Student: Which surface does this 74-residue minibinder cover on its target, the RlpA-like protein double-psi beta-barrel domain-containing protein from Xylariales?

The target is: MQSFTKIALAIAATAGLVSAAPATSPVALESRQTMTGDLTYYAPGLGACGVYNSESDAIVALSWQLFDQYTPNGNPNLNSLCGRQIQINLGGNSAVVTVEDRCQGCQPNDLDVPVGVFSQLADPNVGRTQMTWSWI

The starting binder is: QSPQELLKHAFEVMLSAAEKGYDVKHMQPSPSLAEFMTPEVQEAFEKLQSMSLEEMKEFAEKLEKSDDIFEALQ

Co-folded model of the target and the binder:
């Protein structure tokens, strides 16, 4: 016989004083640049960043040309791009994905994503299609 | 990391994606599988991705009985 209307407690948010000016960083400078390339999809597994991924994960494989510039001592798991995010735009759709892998067959600005990500942006039947992306 | 294991993994991902309604016909090989892409491996990959969902389910049962994905594809 317990039927309680939950009381929504309206908590007035105390406005904190925020005075920090935004710092310019290398990532922030890169995020102003929009890259154009081809988008494809693949079946992920153990990726170059050392993390196992599945077709439903919001991840991306970057071209080997871009990825390898940041691979220290030949160990891709230590690549500083691992875990960074990009936004992909295609038509009126977008997706935010995390760098977890390396694409050997890509041109420099191409992206390879799981089919779940691809499907948010385009019909998988097109196979390969142009898109734009930027660092976030 | 044998081509055998990589193909079995690719198939598992294809089946999972197909069960969710995704089209896998144009799926690219993973970077690891691409390193082992002989004509035999490529033919196997293409056969797997051309299957309908029902064919994939039937093949998954066949693969449980066989350890050799190349034999199962015969």
């Amino acid at each position: 016989m317990q039927s309680f209307t939950k009381i929504a407690l309206a908590i007035a948010a105390t406005a904190g004083l925020v005075s920090a000016a935004p710092a310019t960083s290398p990532v922030a400078l890169e995020s102003r640049q929009t890259m154009t390339g081809d988008l494809t999809y693949y079946a992920p597994g153990l990726g170059a960043c050392g993390v196992y991924n599945s077709e439903s994960d919001a991840i991306v494989a970057l071209s080997w040309q871009l990825f390898d510039q940041y691979t220290p001592n030949g160990n891709p798991n230590l690549n500083s791009l691992c875990g960074r995010q990009i936004q992909i735009n295609l038509g009126g759709n977008s997706a935010v994905v995390t760098v977890e892998d390396r694409c050997q067959g890509c041109q420099p600005n191409d992206l390879d994503v799981p089919v779940g990500v691809f499907s948010q942006l385009a019909d998988p039947n097109v196979g390969r299609t142009q898109m734009t992306w930027s660092w976030i | 990391q044998s081509p055998q294991e990589l193909l079995k993994h690719a198939f598992e991902v294809m089946l999972s994606a197909a069960e969710k309604g995704y089209d896998v016909k144009h799926m690219q090989p993973s970077p690891s599988l691409a390193e082992f892409m002989t004509p035999e491996v490529q033919e196997a990959f293409e056969k797997l991705q051309s299957m309908s969902l029902e064919e994939m389910k039937e093949f998954a049962e066949k693969l449980e009985k066989s350890d050799d994905i190349f034999e199962a594809l015969q």

Tutor: It covers a strand and loop running from target Thr40 to Pro44, along with nearby residues such as Glu55, Val115 and Asn125. The binder meets them mainly with its first helix and the following loop. All the structures and changes in binding here are predictions, not measurements.

Student: What happens with glutamate in place of Met27, in that binder loop?

Tutor: The swap is expected to hurt badly. Met27 rests against target Tyr41, Tyr42, Ala43 and Val115, while the glutamate variant has no reliable bound position. This largely nonpolar patch probably accommodates a charge poorly.

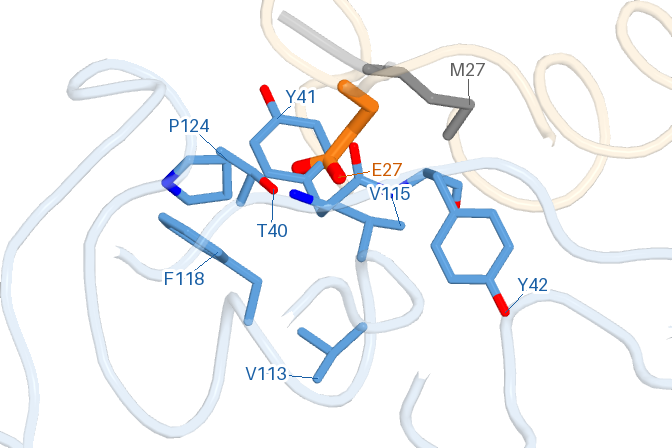
Glutamate (orange) in place of Met27 (gray), laid onto the earlier pose, with target Tyr41, Tyr42 and Val115 (blue). In every panel, a dashed line is a polar contact in that particular model; the text goes by what most predictions agree on, which may be fewer bonds.

Student: And serine in place of Pro3, in the first helix?

Tutor: That is predicted to be neutral. Neither residue keeps up any contact with the target, and the starting sequence remains the working design.

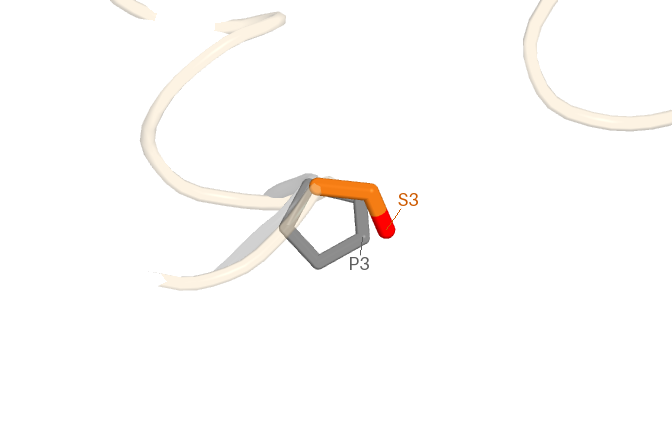
Serine in place of Pro3, with no target residue close enough to draw.

Student: What about lysine in place of Ala17 in the first helix, with valine in place of Ser30 in the loop?

Tutor: The pair is predicted to be strongly deleterious. Ala17 only grazes target Glu55 and Val115, as Ser30 does Tyr42 and Ala43, yet the variant cannot be placed with confidence. Crowding is possible, but neither swap can be blamed alone.

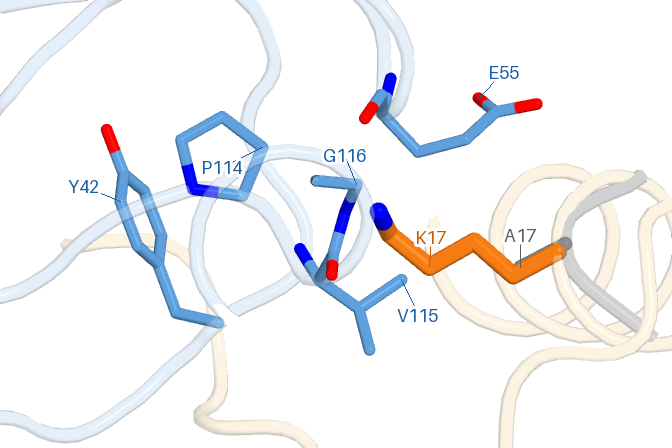
Lysine in place of Ala17, laid onto the earlier pose near target Glu55 and Val115.

Student: Threonine in place of His26, in the loop?

Tutor: It is expected to hurt a great deal. The histidine lies against target Tyr41 and Gly127, and with threonine the binding arrangement becomes uncertain. A short, branched side chain probably cannot stand in for the flat ring.

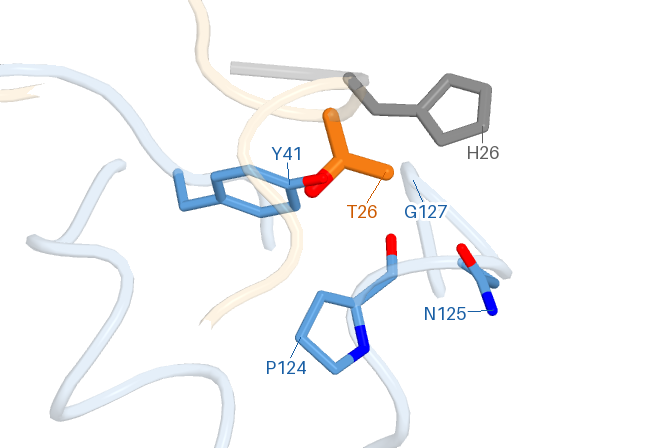
Threonine in place of His26, laid onto the earlier pose beside target Tyr41 and Gly127.

Student: Next door, what does leucine in place of Lys25 do?

Tutor: It is predicted to be highly deleterious. Lys25 merely brushes target Tyr41, but no dependable complex emerges with leucine. So light a contact doesn't explain the loss.

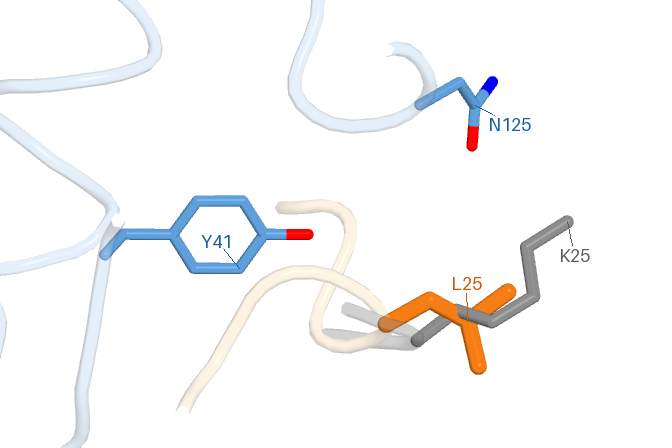
Leucine in place of Lys25, laid onto the earlier pose near target Tyr41 and Asn125.

Student: How about phenylalanine in place of Ala10, in the first helix?

Tutor: This is expected to help greatly. Alanine has no lasting contact, whereas the ring reaches target Ala43, plausibly extending the nonpolar interface. Binder Gln28 also gains a backbone hydrogen bond with Ala43, though binder Val13 loses its contact with target Glu55. Phe10 joins the working design.

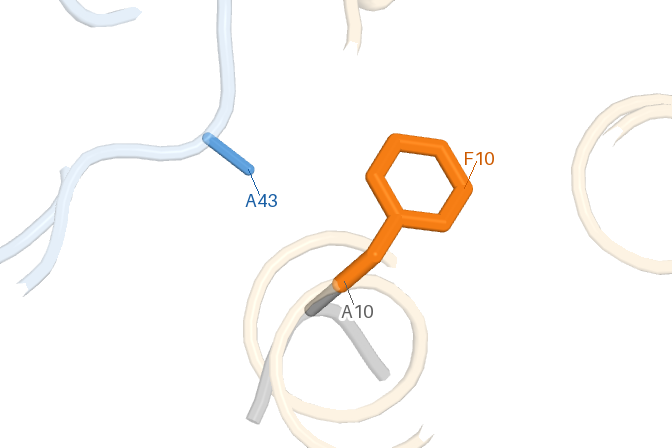
Phenylalanine in place of Ala10, with target Ala43.

Student: And tyrosine in place of Val13, one turn along?

Tutor: That is predicted to be deleterious. Valine touches target Ala43, and tyrosine adds Pro44 and Glu55, but binder Phe10 loses its own contact with Ala43. The two rings may compete for space, so Val13 stays.

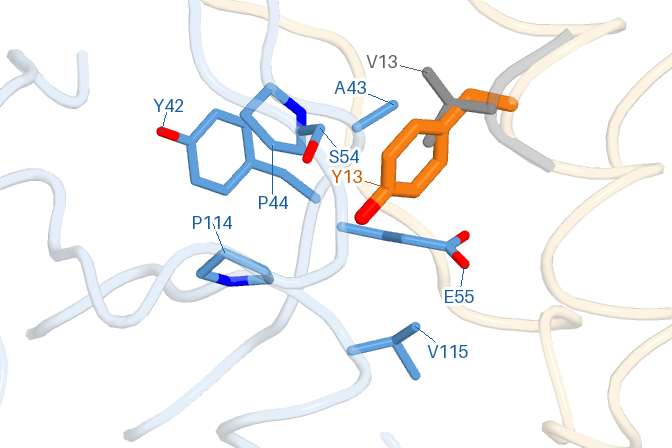
Tyrosine in place of Val13, with target Ala43, Pro44 and Glu55.

Student: What of alanine in place of Lys20, later in that helix?

Tutor: It is expected to make little difference. The lysine's salt bridge to target Glu55 disappears, while binder Val13 regains contact with that glutamate. The bridge may be worth little, or its loss may be offset. The working design keeps lysine.

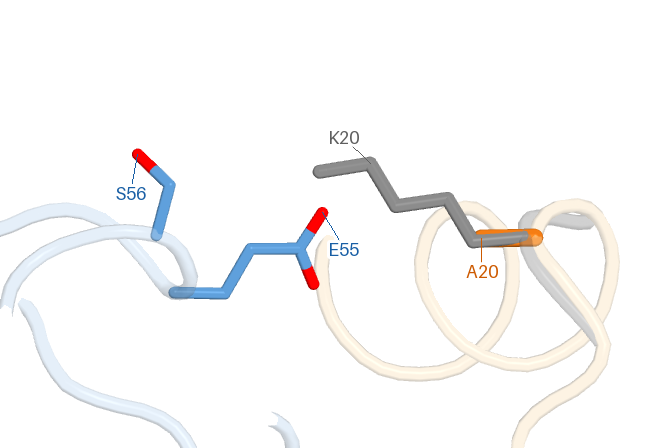
Alanine in place of Lys20, with target Glu55 and Ser56.

Student: Back in the loop, tryptophan in place of Ser30?

Tutor: The swap is expected to hurt severely. Serine skims target Tyr42 and Ala43, and the tryptophan variant finds no convincing fit. There is probably too little room for such a large ring system.

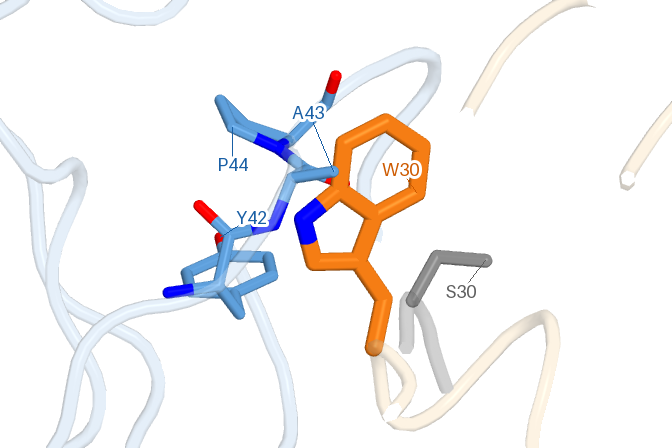
Tryptophan in place of Ser30, laid onto the earlier pose by target Tyr42, Ala43 and Pro44.

Student: Suppose there is arginine in place of Gln28 in the loop, and methionine in place of Pro31 in the second helix?

Tutor: Together they are predicted to be beneficial. Arg28 keeps glutamine's backbone hydrogen bonds to target Tyr41 and Ala43 and its packing against Tyr41 and Tyr42. It adds contact with target Thr40 and a salt bridge to Asp112, although it approaches the target's positive Arg128. Met31 touches target Gln104, where proline meets Tyr42 and Arg102. The salt bridge is a plausible cause, but this variant doesn't separate the swaps. Both are carried forward.

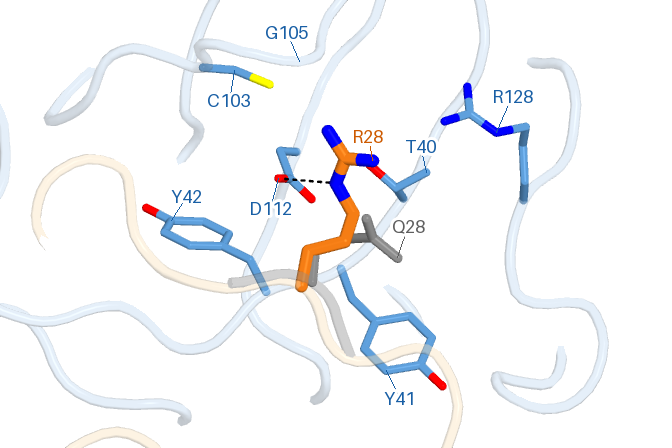
Arginine in place of Gln28, with target Thr40, Tyr41, Tyr42, Asp112 and Arg128.

Student: What does threonine in place of Tyr22 do in the loop?

Tutor: It is predicted to be sharply deleterious. Tyrosine covers target Val115, Gly116 and Ser119, while threonine touches Val115 and Pro124. Binder Val13 regains target Glu55, but that apparently cannot make up for losing a broad ring across the target's helix.

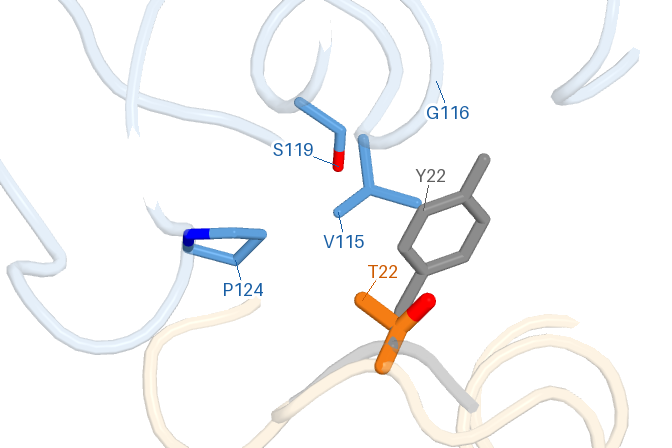
Threonine in place of Tyr22, with target Val115, Gly116, Ser119 and Pro124.

Student: And alanine in place of Arg28?

Tutor: That is expected to hurt considerably. The backbone hydrogen bonds and the contact with target Tyr42 survive, but the Asp112 salt bridge and the packing against Thr40 and Tyr41 go. Binder Met31 also leaves target Gln104. The side chain at 28 thus seems to contribute well beyond its backbone.

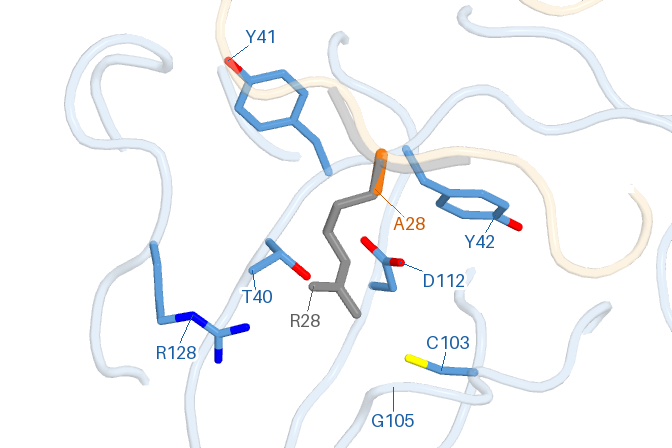
Alanine in place of Arg28, with target Thr40, Tyr41, Tyr42 and Asp112.

Student: Glycine in place of Met31?

Tutor: This one is predicted to be neutral. Methionine's packing against target Gln104 gives way to faint contact with Arg102 and Gln104, and binder Arg28 gains a hydrogen bond to the backbone of target Gly105. Methionine's side chain looks dispensable, though the working design retains it.

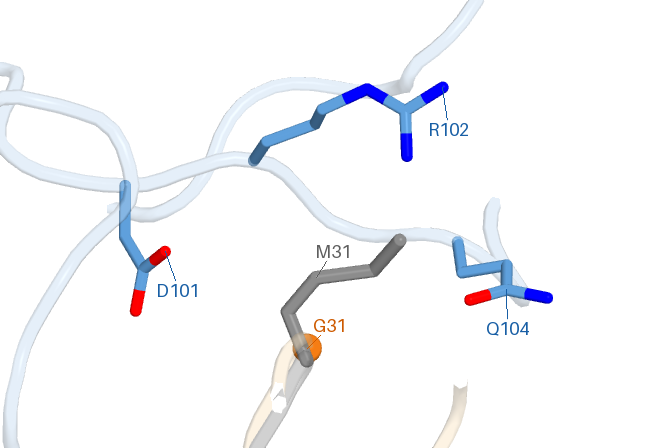
Glycine in place of Met31, with target Asp101, Arg102 and Gln104.

Student: What about asparagine in place of Gln1 at the binder's tip, plus threonine in place of Ala17?

Tutor: The combination is expected to hurt. Position 1 loses a glancing contact with target Leu46. Position 17 trades a backbone hydrogen bond to target Glu55 for packing against Val115, and binder Lys25 loses a hydrogen bond it now makes to target Asn125. Those bonds may matter, but each swap's share is unknown.

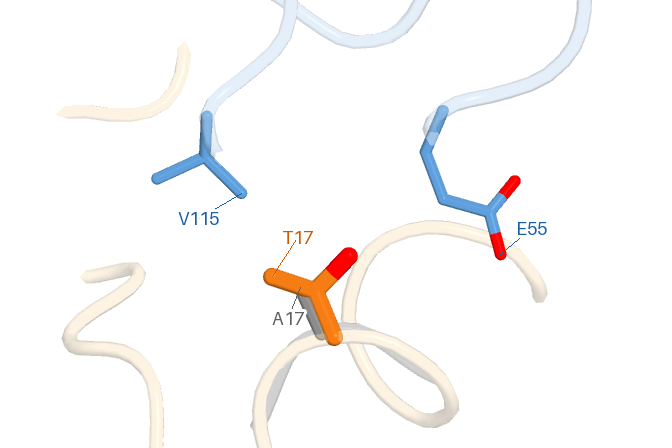
Threonine in place of Ala17, with target Glu55 and Val115.

Student: And phenylalanine in place of Ser16 in the first helix, with asparagine in place of Glu35 in the second?

Tutor: That variant is predicted to be strongly deleterious. Ser16 hydrogen-bonds to target Glu55, which phenylalanine hardly contacts. Asn35 turns a slight touch on target Gln104 into a hydrogen bond, but binder Lys25 again loses its bond to target Asn125. Removing a hydroxyl beside a carboxylate could be costly, though neither swap is isolated.

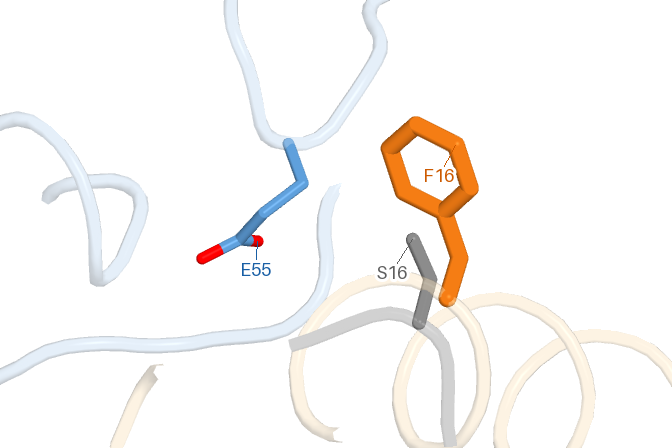
Phenylalanine in place of Ser16, with target Glu55.

Student: How does valine in place of Arg28 fare?

Tutor: It is expected to hurt badly. Arginine lies along target Thr40 to Tyr42 and pairs with Asp112, whereas the valine variant has no trustworthy placement. Like alanine, valine presumably lacks the reach and polarity for this site.

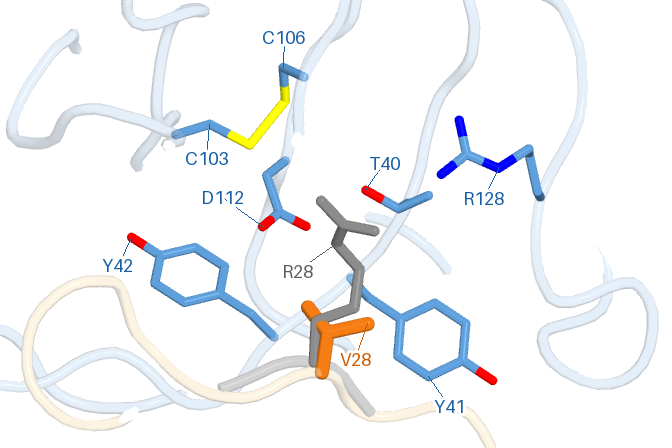
Valine in place of Arg28, laid onto the earlier pose near target Thr40, Tyr42 and Asp112.

Student: Leucine in place of His26?

Tutor: It is predicted to be severely deleterious. In the working design, His26 nestles against target Tyr41, Asn125 and Gly127, with hydrogen bonds from its backbone to Tyr41 and from its ring to the Asn125 backbone. Leucine leaves the complex unresolved, as threonine does, suggesting that both ring shape and polarity count.

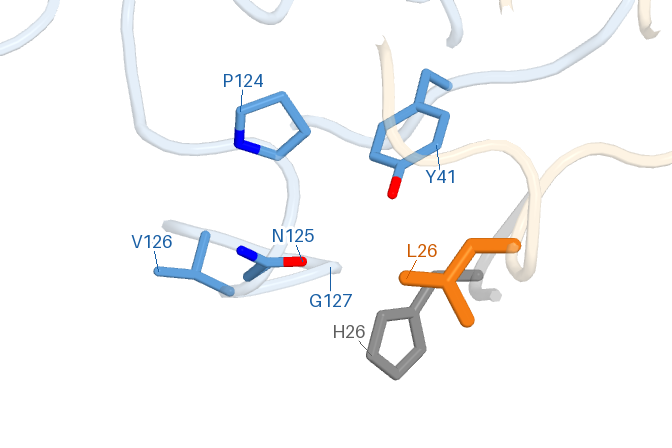
Leucine in place of His26, laid onto the earlier pose with target Tyr41, Asn125 and Gly127.

Student: And asparagine in place of Ser30?

Tutor: That is expected to help. Asparagine settles against target Tyr42, which serine only skims. Binder Lys25 gains packing against target Asn125, while binder His9 loses a hydrogen bond to target Tyr52 and binder Met31 leaves target Gln104. A modest polar side chain seems to fill a space too tight for tryptophan. Asn30 enters the working design.

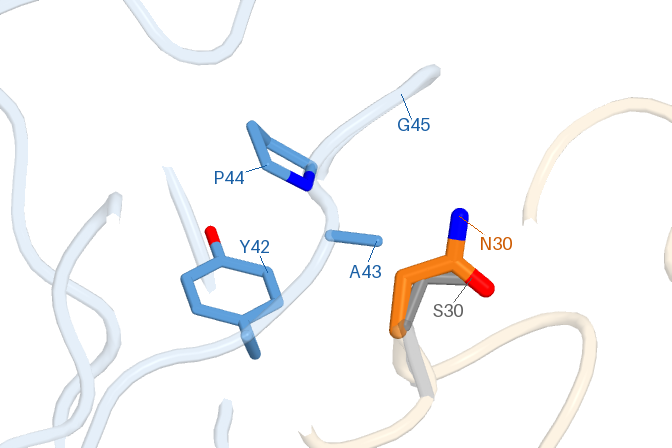
Asparagine in place of Ser30, with target Tyr42, Ala43 and Pro44.

Student: Which design comes out best overall?

Tutor: The one carrying Phe10, Arg28, Asn30 and Met31, which is predicted to bind far better than the start and has a confidently modelled interface.

Its sequence is: QSPQELLKHFFEVMLSAAEKGYDVKHMRPNMSLAEFMTPEVQEAFEKLQSMSLEEMKEFAEKLEKSDDIFEALQ

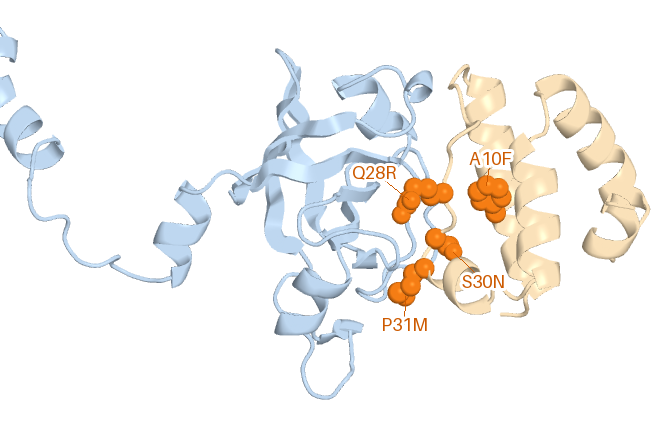
The whole final complex, with the target pale blue, the binder pale orange and side chains that differ from the start as orange spheres.

Student: So what does this target want from a binder?

Tutor: The predictions favor a loop that pairs its backbone with target Tyr41 and Ala43. On that loop they favor a broad ring at 22 over the target's Val115 helix, histidine at 26 beside target Asn125, nonpolar methionine at 27, and arginine at 28 reaching target Asp112. Lysine is preferred to leucine at 25, and a modest polar residue suits 30. In the first helix, they favor phenylalanine at 10 and compact valine at 13 against target Ala43. Small residues at 16 and 17 may be preferable too, though that rests on paired swaps.

They argue against a negative charge at 27, great bulk at 13 or 30, short side chains at 22 or 28, and losing the ring at 26. Binder positions 3, 20 and 31 appear more forgiving.